# Shaping a minibinder against an Azospirillum capsid cement protein

The target is a capsid cement protein from Azospirillum.

Target sequence: MAATQILDLEAFPAGADLSTKQFHAVKFNGSGALVTAGDGEDILGILEDKPKSGEQGTVSLAGRPKAKLGGNVAPGALLAVNANGQLITAAAGKRIVARAMESGATGEIIQVQLINAGAIVPTP

Starting binder sequence: MHHRRRYTLPLRIGGETVEVPVYAESDEQLATLQRLFDVAERQMPSRSPEAVAEPLRRNLRHRMPQ

Predicted structure:
Amino acid sequence: MAATQILDLEAFPAGADLSTKQFHAVKFNGSGALVTAGDGEDILGILEDKPKSGEQGTVSLAGRPKAKLGGNVAPGALLAVNANGQLITAAAGKRIVARAMESGATGEIIQVQLINAGAIVPTP
Amino acid sequence: MHHRRRYTLPLRIGGETVEVPVYAESDEQLATLQRLFDVAERQMPSRSPEAVAEPLRRNLRHRMPQ
Repeated sequence: MAATQILDLEAFPAGADLSTKQFHAVKFNGSGALVTAGDGEDILGILEDKPKSGEQGTVSLAGRPKAKLGGNVAPGALLAVNANGQLITAAAGKRIVARAMESGATGEIIQVQLINAGAIVPTP
Repeated sequence: MHHRRRYTLPLRIGGETVEVPVYAESDEQLATLQRLFDVAERQMPSRSPEAVAEPLRRNLRHRMPQ
């Protein structure tokens, strides 16, 4: 294996121009193609390349990929997606999709641990 | 891939289930594939099982039996 962690990578067609969305969170649209995930949504994974519409995009489904931040995070922070497909510290009631493995600021690309069973923090 | 095993994963949509054969190299990969199916079920819930399974089969050919 390479020195980096083993990533579960799968390719799916881009359902939009995602050439500016490398390291953003993505989801399926209704036809099984990739689009940017929205605020608080569950995700398929993190986009690893820059596909144009109709091109195959490679998505990390598990492990510790790098992901783009939409806000400042501390190491260990539980993360959710903002409206632009970037990861931010999860607020109560948001679906957790990852955990920060290092600190980072808005716009930075940091290592995160993807969380397969992303829970929504319940409210009383 | 050094070693992979064959599994069958359910894809449940609208009260119907399609059994999808897959290959996985580890328990972690199998869990990831199950999560992928769970995500597909949630994100495409108004489609038929075949309409959800078809893009998965097409894009995961290397993890499906020939």

Every structure and outcome here comes from computation, and none from an assay.

## Helix 1 and the C-terminal tail

The first step, Gln34Glu, is worth a look because it is predicted to impair binding. It puts a negative charge on binder helix 1. Neither version settles reliably on the target, so no contact explains the decline, and the starting design remains the parent.

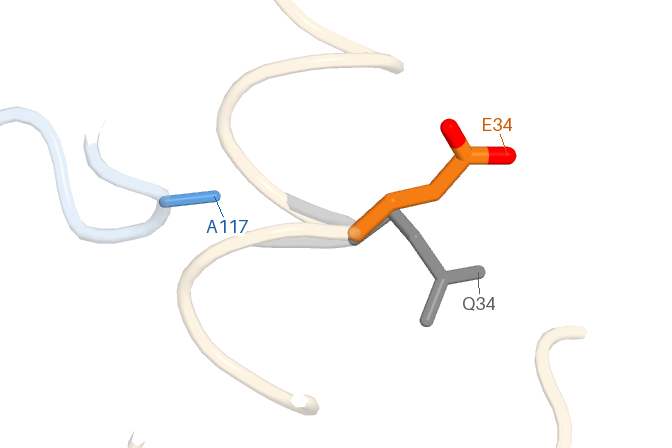
Gln34Glu near target Ala117, with the old binder overlaid on the new pose, the old side chain gray, the new one orange and target residues blue. Each close-up shows one of several predicted models, with close polar atoms joined by dashes; the text counts only contacts that most of the models share.

The predicted effect of Pro65Ala is detrimental. Alanine should free the backbone of the binder's tail, but the binder's placement is still uncertain and the cause cannot be traced. Pro65 stays.

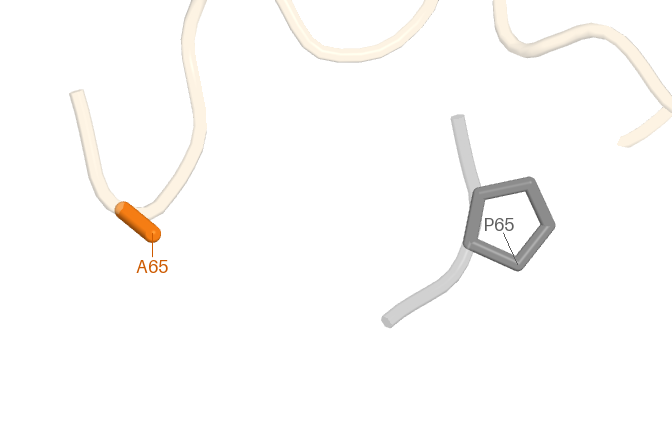
Pro65Ala, with the old binder overlaid on the new pose and no target residue close enough to draw.

With Arg42Met and Arg63His installed, the design is expected to be an inferior binder. The pair removes positive charge from helix 1 and the tail. Again there is no trustworthy complex to interpret, and both arginines are kept.

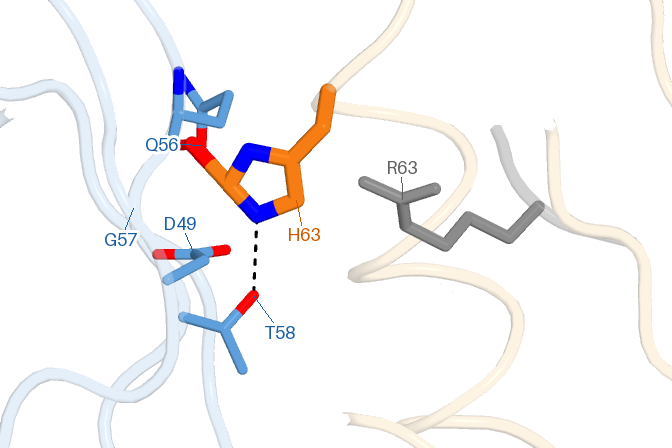
Arg63His near target Asp49, Gln56, Gly57 and Thr58, with the old binder overlaid on the new pose.

## Helix 2 and the start of helix 1

Pro55Ala deserves a look because it is predicted to improve binding. The binder now takes up a credible position, although Ala55 makes no consistent contact with the target. Proline lacks the backbone NH that helical hydrogen bonding needs, so the benefit may come from a more regular helix 2. This variant becomes the parent.

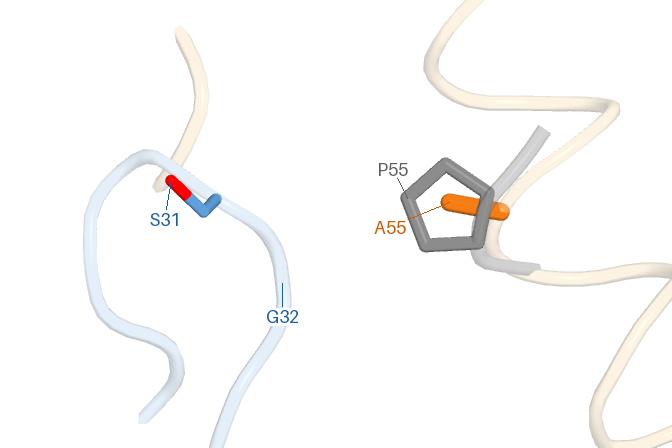
Pro55Ala beside target Ser31 and Gly32.

The computed effect of Gln29Arg with Ala55Leu is strongly favorable. On helix 1, Gln29 lies against target Leu7, whereas Arg29 forms a salt bridge with target Asp8. Leu55 reaches target Gly32, whose lack of a side chain lets a nonpolar group approach the backbone. Binder Leu33 and Arg63 also leave target Leu7, suggesting a shift in seating. The gain cannot be assigned to either replacement, and both enter the parent.

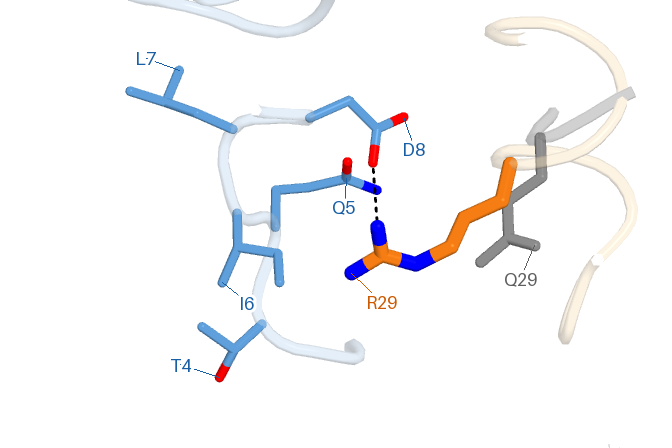
Gln29Arg beside the target stretch from Thr4 to Asp8.

## The body of helix 1

With Arg29Asp and Arg35Tyr installed, the design is predicted to be a far poorer binder. In the parent, Arg29 pairs with target Asp8, while Arg35 hydrogen-bonds to the backbone of target Ile43, Leu44 and Leu61 and both bonds to and rests against Asn116. The variant has no dependable placement. Tyrosine cannot reproduce arginine's fan of hydrogen-bond donors, a plausible cause, though the replacements are not separated. The pair is dropped.

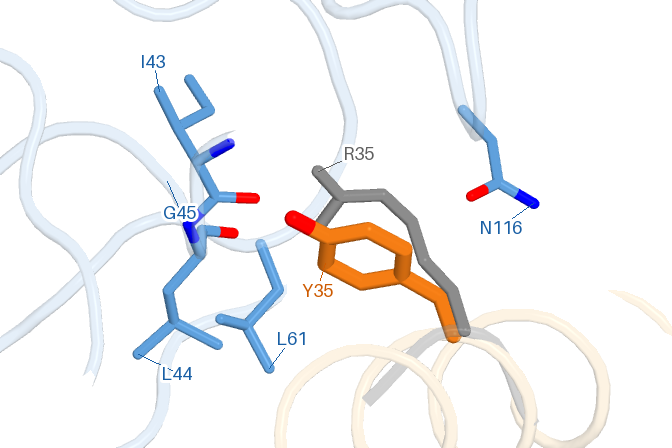
Arg35Tyr, laid onto the parent's pose, near target Ile43, Leu44, Leu61 and Asn116.

Arg35Leu with Gln43Arg merits attention because it is predicted to impair binding severely. Leucine's side chain offers no hydrogen bonds to the backbone that Arg35 engages. Binder Gln43 lies against target Lys27 and bonds to the backbone of target Phe28 and Asp42, so arginine would bring extra length and a positive charge beside a lysine. Either change could explain why the complex becomes uncertain, and neither is kept.

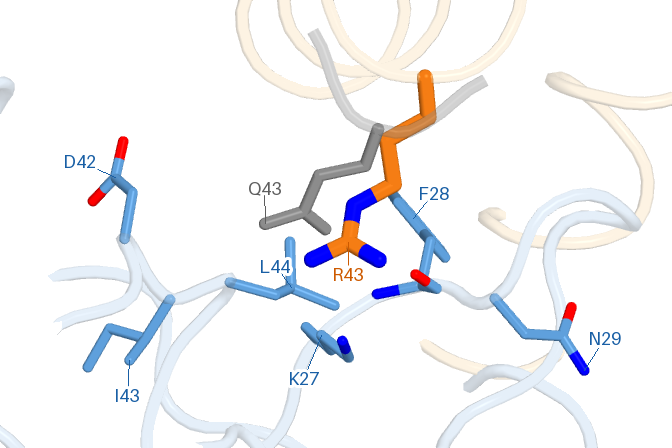
Gln43Arg, laid onto the parent's pose, near target Lys27, Phe28 and Asp42.

## The binder's loops and position 29

The predicted effect of Met44Phe with Arg63Val is strongly detrimental. Binder Met44, in the loop after helix 1, fits against target Phe28, Gly30 and Gly32; the stiffer phenylalanine misses Gly32. Val63 gives up the tail's salt bridge to target Glu10.

Elsewhere, binder Val39 leaves target Phe28, and Gln43 loses its bond to the target's Asp42 backbone. New contacts from binder Thr32, Arg47 and Leu56, to target Ala62, Gly30 and Phe28 respectively, evidently do not compensate. The parent stands.

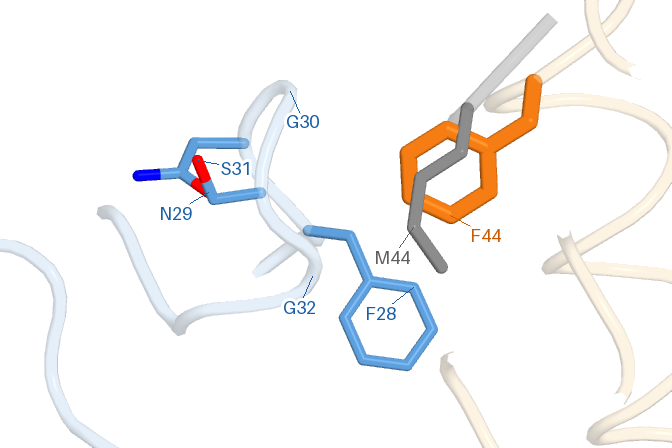
Met44Phe against the target segment from Phe28 to Gly32.

With Arg29Lys and Leu60Phe installed, the design is expected to be a markedly inferior binder. Lys29 keeps the salt bridge to target Asp8 and adds one to Glu10. In the tail, Phe60 touches target Phe12 as well as Glu10, which Leu60 already meets. However, binder Leu55 comes away from target Gly32. The larger ring may displace helix 2, but the contacts do not clearly account for so large a decline. Both replacements are discarded.

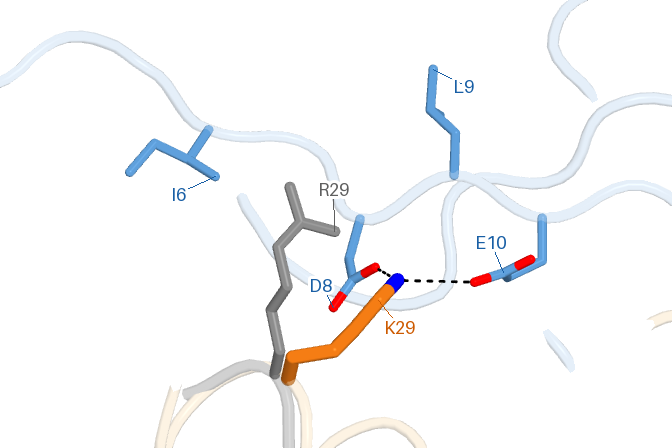
Arg29Lys near target Ile6, Asp8, Leu9 and Glu10.

Arg47Lys is worth examining because it is predicted to leave binding about where it is. In the loop between the helices, Arg47 only grazes target Gly30 and Ser31, while Lys47 rests against Ser31. Exchanging one long, positive side chain for another apparently matters little here, and the parent is unchanged.

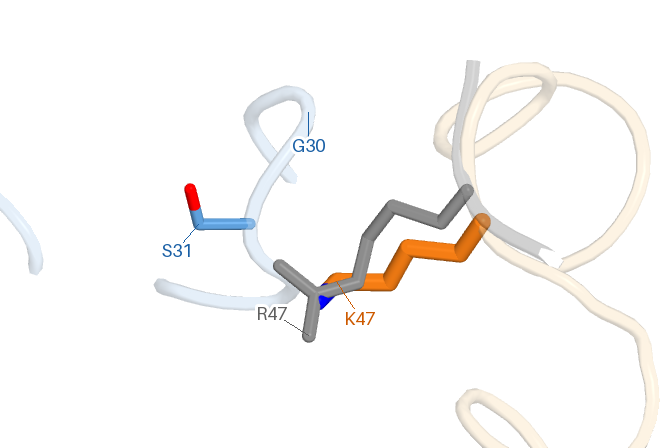
Arg47Lys beside target Gly30 and Ser31.

The computed effect of Arg29Glu is neutral. The salt bridge to target Asp8 disappears, and Glu29 finds no lasting partner. That even a charge reversal is tolerated suggests the bridge contributes little, and it makes Ala55Leu and Arg35Tyr the likelier drivers of their earlier paired steps. The parent keeps Arg29.

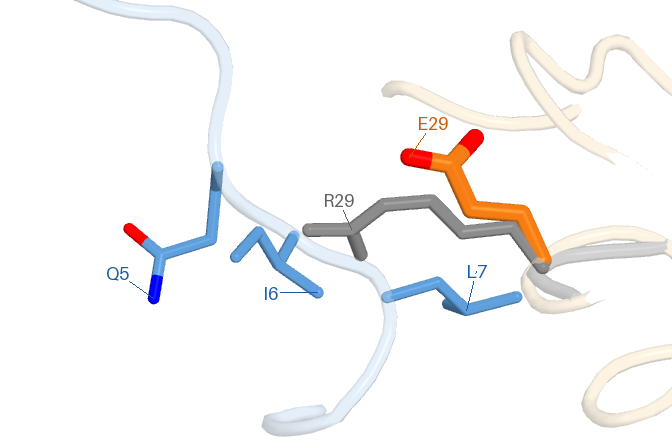
Arg29Glu near target Gln5, Ile6 and Leu7, with the old binder overlaid on the new pose.

With Arg47Lys and Arg61Pro installed, the design is predicted to be a superior binder. Lys47 again rests on target Ser31, and binder position 61 has no stable target contact before or after. Nearby, Arg63 gains a salt bridge to target Asp8 and packs against Glu10. Since Arg47Lys alone is neutral, the gain probably depends on Pro61, which may stiffen the tail and steer Arg63 toward these acids. Both replacements join the parent.

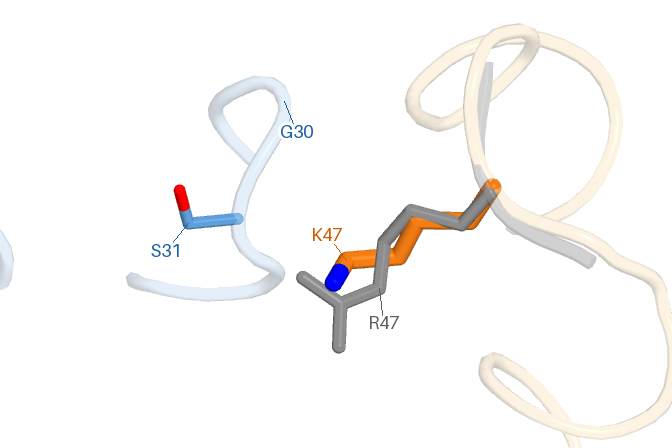
Arg47Lys, in the variant also carrying Arg61Pro, beside target Gly30 and Ser31.

## Helix 1 along the target's strands

Arg29Tyr with Leu36Val is instructive because it is predicted to weaken binding. Tyr29 trades the salt bridge for packing on target Asp8 and a hydrogen bond to Glu10. Binder Leu36 touches target Phe12 and Phe28, whereas the shorter valine meets Leu44 and Leu61 instead. Binder Arg63 also loses its newly gained contacts. Leaving the aromatic rings may be costly, though this pair cannot prove it. The parent is retained.

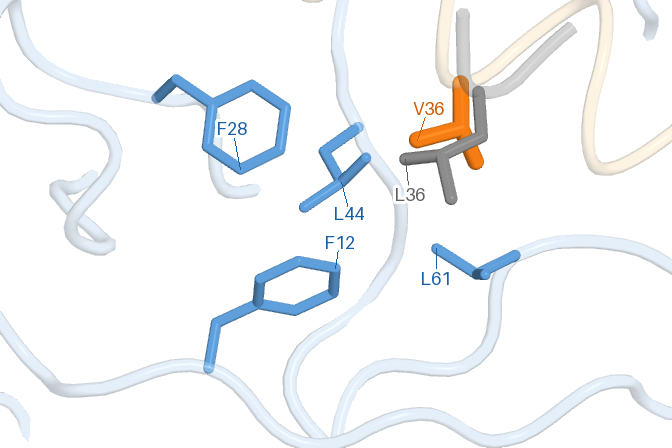
Leu36Val among target Phe12, Phe28, Leu44 and Leu61.

The predicted effect of Leu36Pro with Arg42Lys is severely detrimental, and no reliable complex remains. Proline removes the leucine that meets target Phe12 and Phe28 and probably distorts helix 1. Binder Arg42 forms a salt bridge with target Asp42, close to the like-charged target Arg95. Lysine preserves that charge, so proline is the likelier cause. Neither is carried forward.

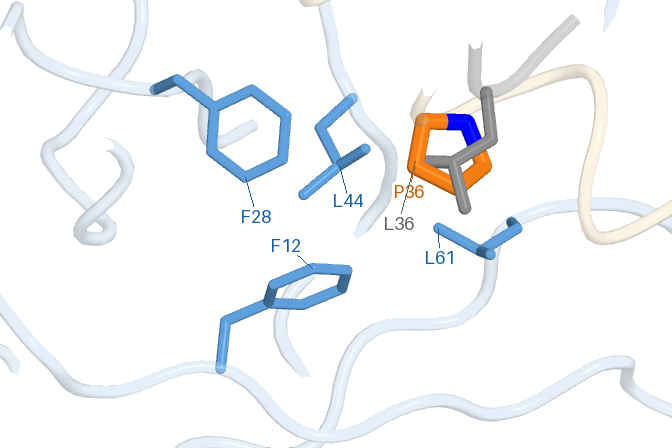
Leu36Pro near target Phe12, Phe28, Leu44 and Leu61.

With Arg29Pro installed, the design is expected to be a much poorer binder. Its position on the target becomes uncertain. Losing the bridge to target Asp8 is an unlikely explanation, because glutamate loses it harmlessly. More probably, proline disturbs the early part of helix 1. Arg29 stays.

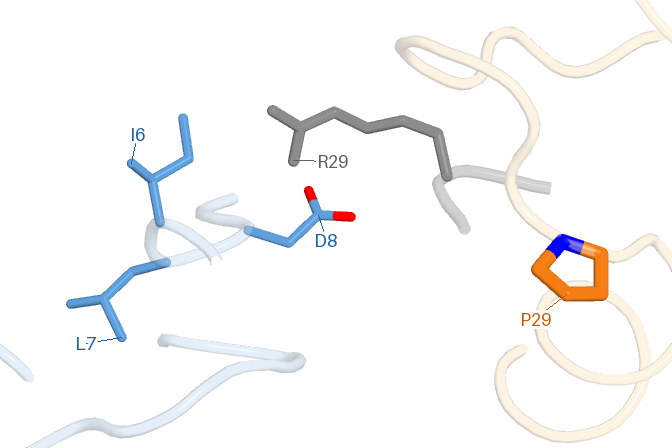
Arg29Pro, laid onto the parent's pose, near target Ile6, Leu7 and Asp8.

Arg35Glu with Met44Ser repays a look because it is predicted to impair binding greatly. Glutamate cannot donate the hydrogen bonds that Arg35 makes to the backbone of target Ile43, Leu44 and Leu61. Serine is too small to replace the binder methionine across target Phe28, Gly30 and Gly32. Either loss could leave the binder without a settled position, and the parent is kept.

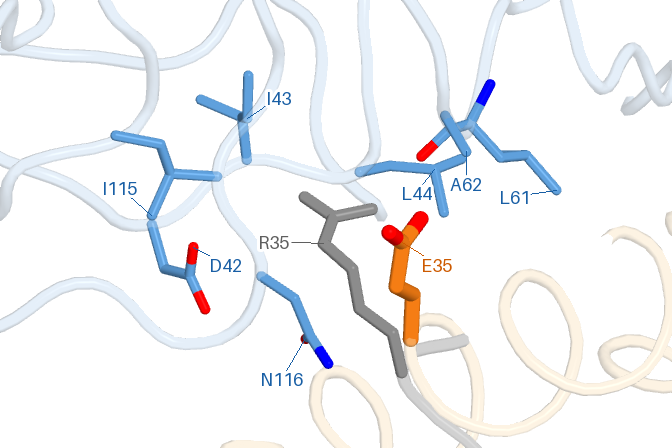
Arg35Glu, laid onto the parent's pose, near target Ile43, Leu44, Leu61 and Asn116.

## What the target asks of a binder

The best design carries Gln29Arg, Arg47Lys, Pro55Leu and Arg61Pro. It is predicted to bind far better than the start, with a confidently modelled interface.

Final binder sequence: MHHRRRYTLPLRIGGETVEVPVYAESDERLATLQRLFDVAERQMPSKSPEAVAELLRRNLPHRMPQ

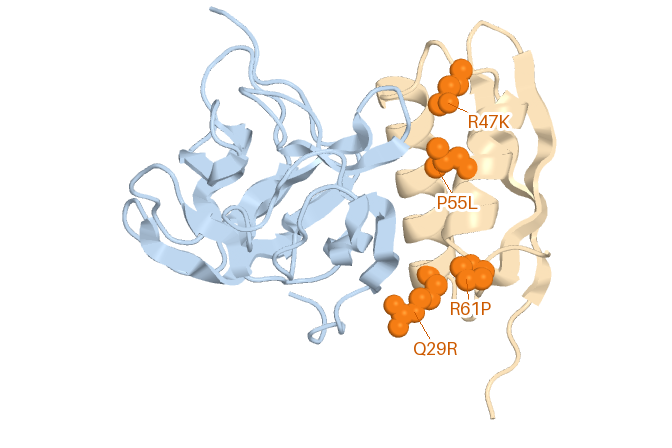
The final complex, with the target pale blue, the binder pale orange and side chains that differ from the start shown as orange spheres.

The predictions favor an intact helix 1 that combines nonpolar packing with hydrogen bonds to the target's backbone. Binder Leu36, Val39, Ala40 and the following Met44 gather around target Phe28, with Leu36 also reaching Phe12. Binder Arg35 and Gln43 supply the backbone bonds, Arg42 pairs with target Asp42, and Thr32 bonds to target Asp8. Every variant lacking Arg35 loses its reliable placement, although each also carries a second replacement.

Beyond that helix, the predictions favor leucine at binder position 55 against target Gly32, and a tail in which Pro61 accompanies Arg63 pairing with target Asp8 and Glu10. Position 47 accepts arginine or lysine, and position 29 tolerates either charge.

The predictions disfavor proline at helical positions 29 and 55, and probably 36. Paired steps also caution against shortening Leu36, exchanging Gln43 or Met44, and enlarging Leu60. Added contacts alone are a poor guide when established ones are lost elsewhere.